# Side-chain chemistry at a DUF488 interface

How can a helical binder hold a surface made of charged and polar side chains, with little exposed hydrocarbon? Such groups are already well solvated, so a partner must replace the water it displaces with well-placed hydrogen bonds and ion pairs. This was the problem posed by a DUF488 domain-containing protein from a Pseudomonadota bacterium.

Target sequence: MTKPNSGSLTGVGYEGLDSDGFCRLLVKNKIEVVCDVRKNAISRKRGFSKNKLKEALAAVGIEYVHLPTLGIPSETRQKAKTERAWQKMLHNYEASLSSPDWDPILRLVLAEKKRVALLCFEKEADCCHRTRLAHRIETSHPEVKVMEIPRGA

Starting 89-residue minibinder: SSEEEMRELQERFYDRYYNLVDKYEDEEEESGESSEELEEEFAEAYFEIFQEFMEKMKAKATNEESRELFYRLRREIIFEYLEYFLEDQ

Predicted structure:
């Protein structure tokens, strides 16, 4: 990988990882900032509630930013009980996004030239709103390089 | 404005709530178990914070529009609690 002079936007989910594994994955991928796009930044998975996650990331030199306005409300997720309802929820989420919703991410990626990760729970990218958000950003700003951190099979 | 004041109170509520979650998770880790006593203690502390902030936020709801906002924010907060504490995947 060439030494980048520009920022990037990469999706990642923490499902199936412990805190150490998650941090190692981000360091391996040279992530500089995590944008947590969960509406409700708490988790029963140890180390992934907002304050604990921020501390763990800081310990490896990664900045943490919580952007709850880019999350899906808890009630909306609780109502999506089937795969079809879940995919419809993601579609509606994608359609509801507009500038300036993602301006903080653009500042980090384009102005500050940071390697930014979009964080939510789901291991599979197409099961998470992070991918729909990244798609909208890429469509509106094609200069943003959008990637996803591979999580294996 | 009453919307701005309400959202500022909501942010302060979340600060208190996240700190309470940290405390509960630390105590659970130290004991090596989750217990009814820890869950009851957490629920009692949460209720006190919730009640305090709902009263403060409701006091800012001085017209129909701000009252509608108040009940919407309260609903969000309630569902976030249910997601974390009372409902599992």
């Amino acid at each position: 990988m060439t030494k980048p002079n520009s920022g990037s936007l990469t999706g990642v989910g923490y499902e199936g990882l412990d805190s150490d594994g998650f941090c190692r994955l981000l360091v391996k991928n040279k992530i500089e900032v995590v944008c947590d796009v969960r509406k409700n930044a708490i988790s029963r998975k140890r180390g992934f509630s907002k304050n604990k996650l921020k501390e763990a990331l800081a310990a490896v030199g990664i900045e943490y930013v919580h952007l709850p306005t880019l999350g899906i409300p808890s009630e909306t997720r609780q109502k999506a009980k089937t795969e079809r309802a879940w995919q419809k929820m993601l579609h509606n989420y994608e359609a509801s996004l507009s500038s300036p919703d993602w301006d903080p991410i653009l500042r980090l990626v384009l102005a500050e030239k940071k390697r930014v990760a979009l964080l939510c729970f789901e291991k599979e990218a197409d099961c998470c709103h992070r991918t729909r958000l990244a798609h909208r950003i890429e469509t509106s700003h094609p200069e943003v390089k959008v990637m996803e951190i591979p999580r294996g099979a | 404005s009453s919307e701005e004041e309400m959202r500022e109170l909501q942010e302060r509520f979340y600060d208190r709530y996240y700190n309470l979650v940290d405390k509960y998770e630390d105590e659970e880790e130290e004991s090596g178990e989750s217990s009814e006593e820890l869950e009851e203690e957490f629920a009692e502390a949460y209720f006190e914070i919730f009640q305090e902030f709902m009263e403060k936020m409701k006091a800012k709801a001085t017209n129909e529009e701000s009252r509608e906002l108040f009940y919407r924010l309260r609903r969000e907060i309630i569902f976030e609690y249910l997601e974390y504490f009372l409902e599992d995947q």

All structures and binding effects here were computed rather than measured, and could be mistaken.

The binder's first helix lay along target Ile42 and the stretch from Arg46 to Lys52. Its third helix faced the target's Lys39–Arg44 loop and Ser74–Gln78 helix. Each candidate was built on the best design so far, the parent, and compared with it.

## V21M/E80Q

Binder Val21 packed against target Ile42, while Glu80 paired with target Lys39 and touched Asn40. The variant's predicted grip neither tightened nor loosened, and the parent stayed. The pose shifted, and neither new residue kept a steady contact, suggesting that the original contacts were dispensable or compensated.

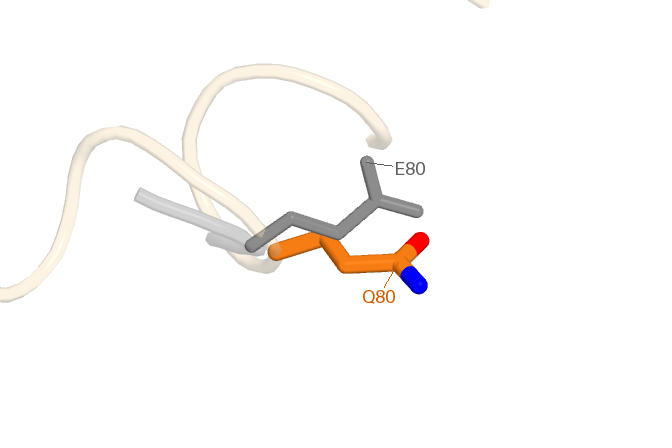
E80Q, with the old side chain gray and the new one orange; target residues, blue in these close-ups, are too distant to appear. In every panel, a dashed line is a polar contact in that particular model; the text follows the consensus of the predictions, so the two can differ.

## E83D/Q89S

Binder Glu83 hydrogen-bonded to target Asn40 and Ser74 and formed a salt bridge with Arg77; terminal Gln89 had no steady partner. With E83D/Q89S, the modelled complex was weaker. No reliable pose emerged, so it is only a conjecture that aspartate, one methylene shorter, fell short of those partners.

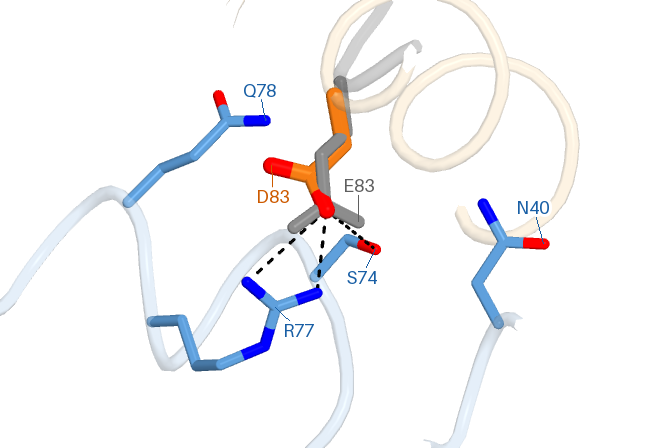
E83D with target Asn40, Ser74, Arg77 and Gln78.

## E76D/E83F

Binder Glu76 paired with target Lys39, and Glu83 with Arg77. Predicted affinity for E76D/E83F was compromised. The binder again could not be placed with confidence. Phenylalanine cannot replace a carboxylate's polar bonds, but shortening residue 76 may also have mattered.

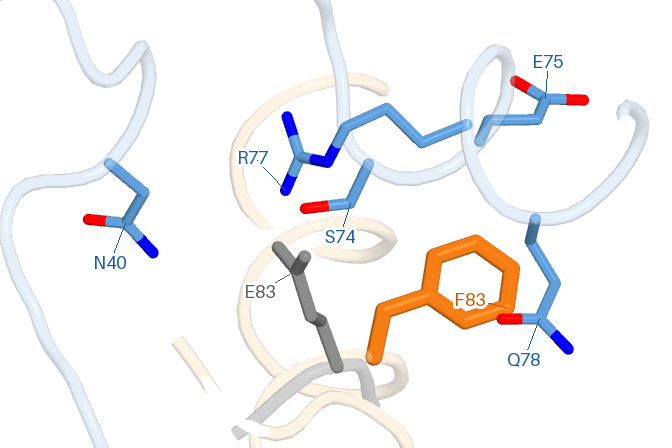
E83F with target Asn40, Ser74, Glu75, Arg77 and Gln78.

## Y17I/E29A

In the first helix, binder Tyr17 rested on target Ile42 and Glu29 on Arg46. Carrying Y17I/E29A, the binder was predicted to be far stronger, and it became the parent. Ile17 had no steady contact and Ala29 only grazed Arg46. However, binder Glu25 traded target Ser49 for Arg46 and the Gly47 backbone, and Asp22 gained packing on Lys52. Smaller side chains may have let the helix settle better, though neither substitution was tested alone.

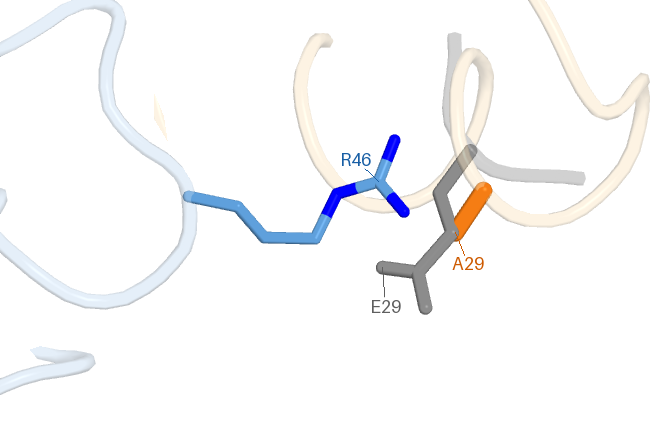
E29A with target Arg46.

## L86N/Q89G

Binder Leu86 had no steady contact, while Gln89 now lay against target Arg44 and Lys45. With L86N/Q89G, the target was expected to find a looser partner. Gly89 scarcely reached those residues, and Asn86 found no partner. Lost packing or asparagine's poorer helix propensity could have been responsible.

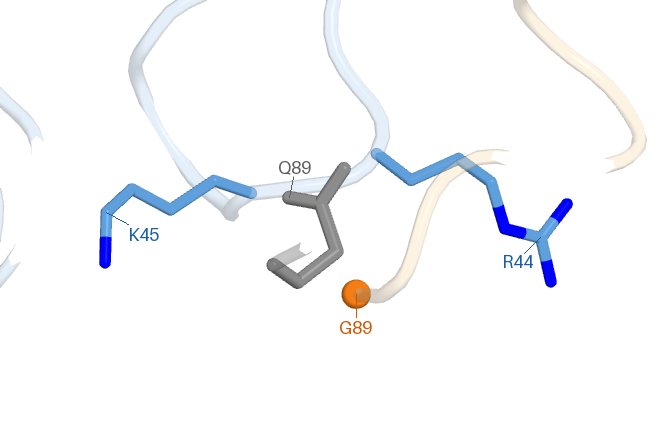
Q89G with target Arg44 and Lys45.

## Y18V

Binder Tyr18 packed against target Ile42 and Lys50. Predicted binding held steady with Y18V, and the parent was kept. Valine retained both neighbors and added Asn51, implying that a small hydrocarbon could do the job without a ring or hydroxyl.

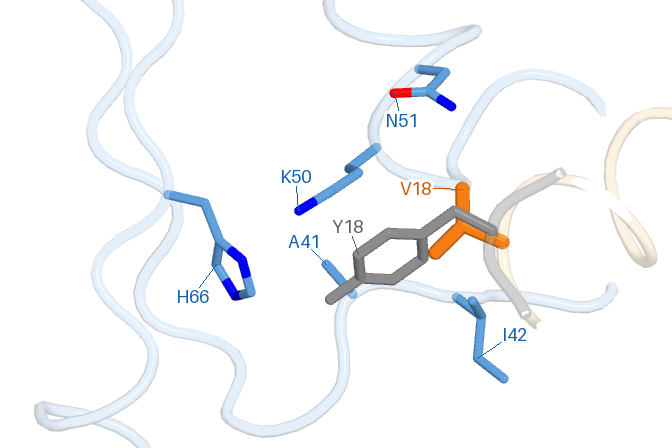
Y18V with target Ala41, Ile42, Lys50, Asn51 and His66.

## E25D/Y84K

Binder Glu25 touched target Arg46 and Lys52 and bonded to the Gly47 backbone; Tyr84 covered Ile42, Ser43 and Arg44. The modelled grip loosened greatly. Asp25 kept only a glancing contact with Arg46. Lys84 bonded to the target's Asn40 and Ile42 backbone but brought positive charge near Arg77. Shorter reach, lost aromatic packing and repulsion were all plausible costs.

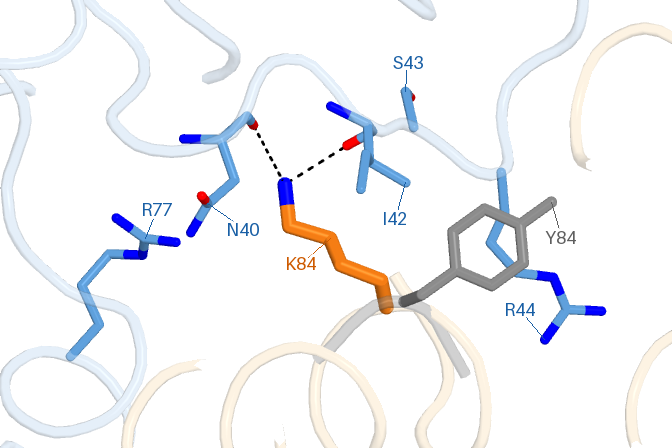
Y84K with target Asn40, Ile42, Ser43, Arg44 and Arg77.

## Q89R

Binder Gln89 lay against target Arg44 and Lys45. When Q89R was introduced, the predicted complex was tighter, and this candidate became the parent. Arg89 formed a salt bridge with target Glu122, packed on Phe121 and bonded through its backbone to target Tyr14 and Ser43. Its long, cationic side chain apparently anchored the terminus well enough to outweigh the nearby like charge of Arg77.

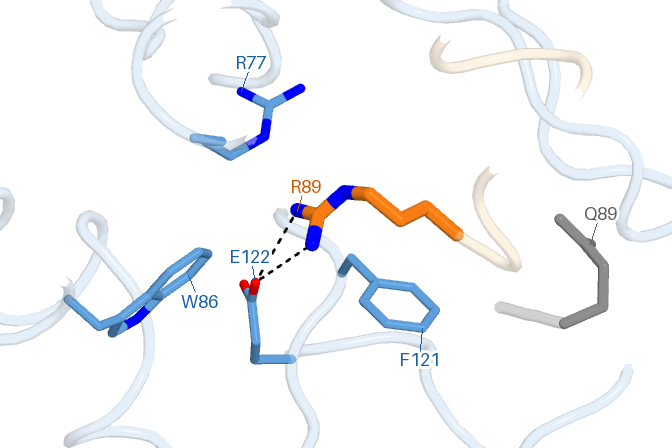
Q89R with target Arg77, Trp86, Phe121 and Glu122.

## N19V/F79I

Binder Asn19 only brushed target Asn51; Phe79 packed on target Glu75 and bonded through its backbone to Gln78. Computed affinity was essentially unaltered, so the parent remained. Val19 stayed peripheral, and Ile79 packed on Ser74 and Glu75, suggesting that an aliphatic group could stand in for the ring.

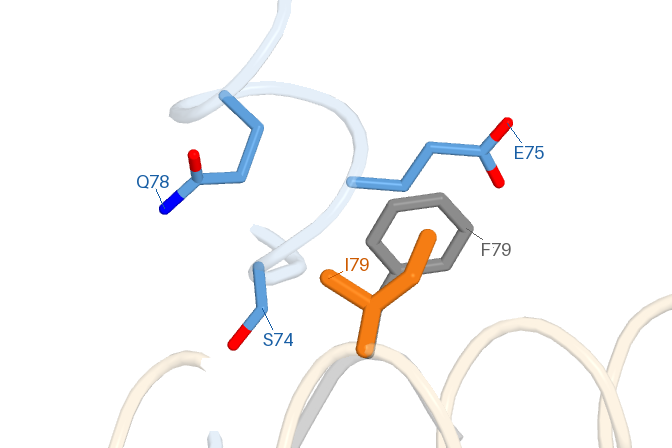
F79I with target Ser74, Glu75 and Gln78.

## E83Y/R89K

Binder Glu83 linked target Asn40, Ser74 and Arg77, while Arg89 reached Phe121 and Glu122. Carrying E83Y/R89K, the binder was predicted to be far weaker. Tyr83 packed against the target helix without the polar bonds. Lys89 touched only Arg44, so positive charge alone did not preserve the terminal contacts here. Either loss could have contributed.

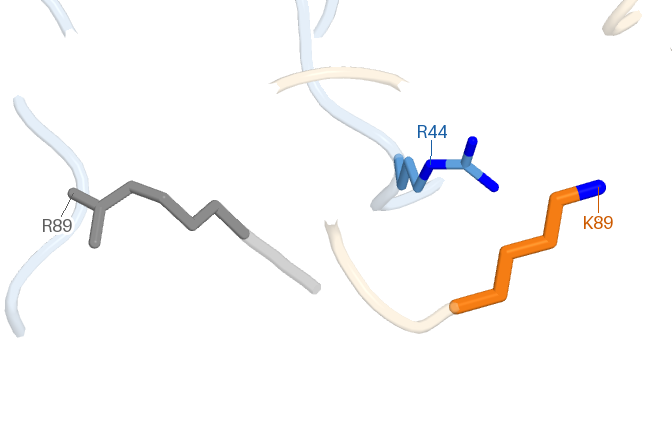
R89K with target Arg44.

## Y46F/E83F

Binder Tyr46, in the second helix, had no steady target contact, whereas Glu83 bonded to Asn40, Ser74 and Arg77. The target was expected to find this variant a much looser partner. Phe46 stayed off the interface, and Phe83 merely packed on target Ser74, Glu75 and Gln78. The missing carboxylate was the likelier cause, although an effect on the binder's fold was possible.

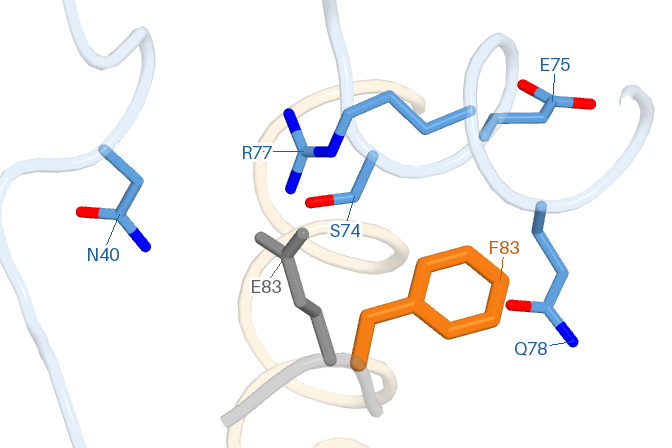
E83F with target Asn40, Ser74, Glu75, Arg77 and Gln78.

## Y18H/D88E

Binder Tyr18 lay on target Ile42 and Lys50, and Asp88 skimmed Phe121. Predicted binding deteriorated sharply. His18 kept both contacts and added Ala41, while Glu88 had no steady partner. Binder Glu80 and Glu83 also lost their hydrogen bonds to target Asn40. Polar histidine may suit Ile42 less than tyrosine or valine does, but the local contacts did not explain so large a loss.

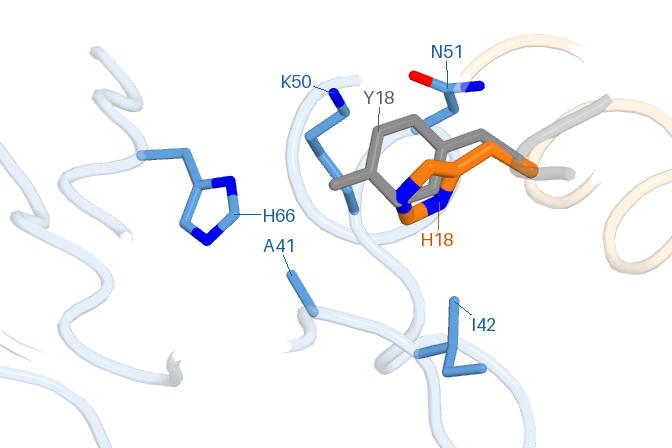
Y18H with target Ala41, Ile42, Lys50, Asn51 and His66.

## E80S/E83D

Binder Glu80 and Glu83 both touched target Asn40 and paired with Lys39 and Arg77, respectively. The variant's computed grip loosened greatly. Ser80 only packed on Asn40, and Asp83 bonded to Ser74 and Gln78 while missing Asn40 and Arg77. Since an earlier candidate had tolerated losing Glu80, aspartate's shorter reach was the stronger suspect.

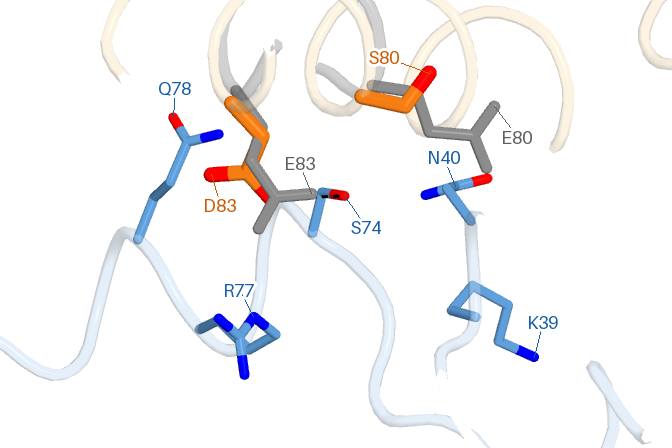
E80S/E83D with target Lys39, Asn40, Ser74, Arg77 and Gln78.

## F79Y/R89M

Binder Phe79 contacted target Glu75 and Gln78, and Arg89 engaged Phe121 and Glu122. With F79Y/R89M, the modelled complex was much weaker. Tyr79 preserved the old contacts and added Ser74, but Met89 touched only Arg44. Losing the terminal ion pair and backbone bonds seemed the more probable cause.

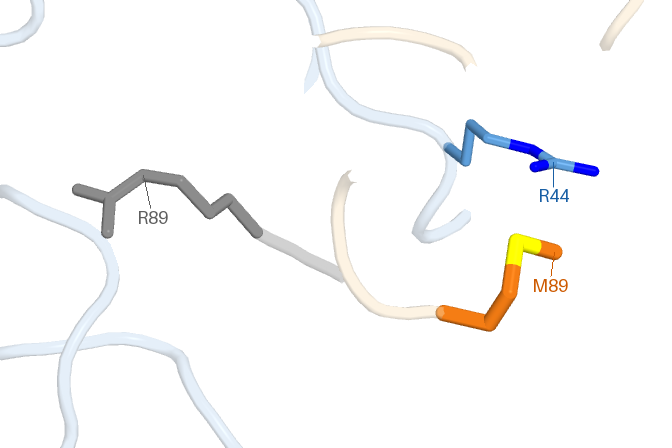
R89M with target Arg44.

## A59G/E87Q

Binder Ala59 had no steady target contact, and Glu87 only grazed target Arg44 and Gln78. Predicted affinity improved, and A59G/E87Q was carried forward. Neither new residue made a substantial contact. Binder Glu39 gained a salt bridge with target Arg44, and Glu76 exchanged its Lys39 ion pair for Pro73 packing and a bond to the Ser74 backbone. Both shifts had also appeared in weaker candidates, so the contacts left the gain unexplained.

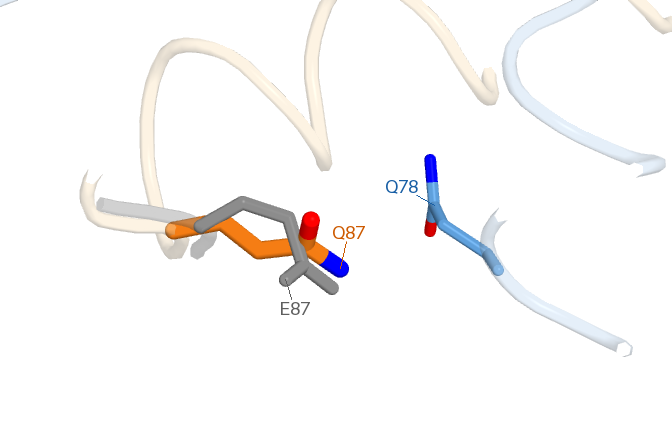
E87Q with target Gln78.

## F79I/E80T

Binder Phe79 now packed on target Ser74, Glu75 and Gln78, and Glu80 bonded through its backbone to Asn40. Carrying F79I/E80T, the binder was predicted to be weaker than its parent. Ile79 kept the packing but lost the backbone bond to Gln78. Thr80 bonded to Asn40 and Ser74, while binder Glu83 lost Asn40. Threonine may have competed for that partner, or two β-branched residues may have strained the helix.

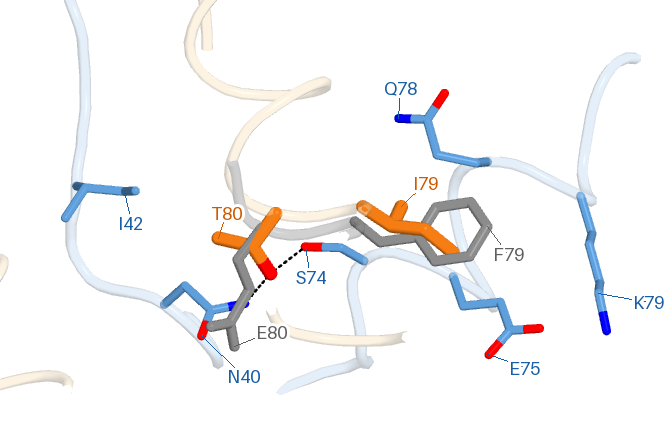
F79I/E80T with target Asn40, Ile42, Ser74, Glu75, Gln78 and Lys79.

## F79I/E83M

Binder Phe79 lay along the target helix, beside Glu83 and its bonds to Asn40, Ser74 and Arg77. The target was expected to find this variant a far looser partner. Ile79 lost Gln78, and Met83 touched only that residue. Because F79I had been tolerated alongside N19V, removal of the carboxylate probably mattered more.

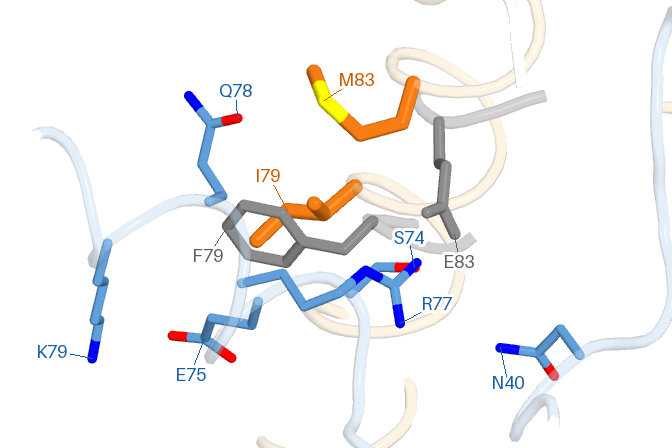
F79I/E83M with target Asn40, Ser74, Glu75, Arg77, Gln78 and Lys79.

## What the target asked of a binder

The best design combined Y17I/E29A/A59G/E87Q/Q89R. It was predicted to bind far better than the starting design, with a confidently modelled interface.

Final sequence: SSEEEMRELQERFYDRIYNLVDKYEDEEAESGESSEELEEEFAEAYFEIFQEFMEKMKGKATNEESRELFYRLRREIIFEYLEYFLQDR

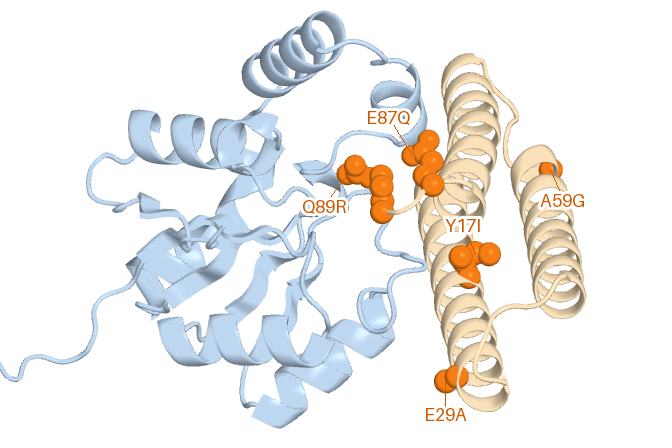
The final complex, with the target pale blue, the binder pale orange and the substituted side chains as orange spheres.

The predictions favored glutamate at binder position 83, with the charge and length to join target Asn40, Ser74 and Arg77. Every candidate replacing it fared worse, although each carried a second substitution. They also favored arginine at 89, reaching target Phe121 and Glu122, the only gain traced to a single substitution.

Around target Ile42, the models favored hydrophobic packing: tyrosine or valine at binder 18, and tyrosine at 84. Binder Glu25, Asp22 and Asp26 supplied acidic partners for the target's Arg46–Lys52 stretch, and the smaller Ile17 and Ala29 were favored as a pair. Position 79 accepted phenylalanine or, in one setting, isoleucine.

Subject to the same caveat about paired substitutions, the predictions argued against shortening Glu25 or Glu83, placing histidine at 18 or lysine at 84, and exchanging Arg89 for lysine or methionine. Above all, they disfavored trading well-placed polar bonds for hydrophobic bulk at position 83.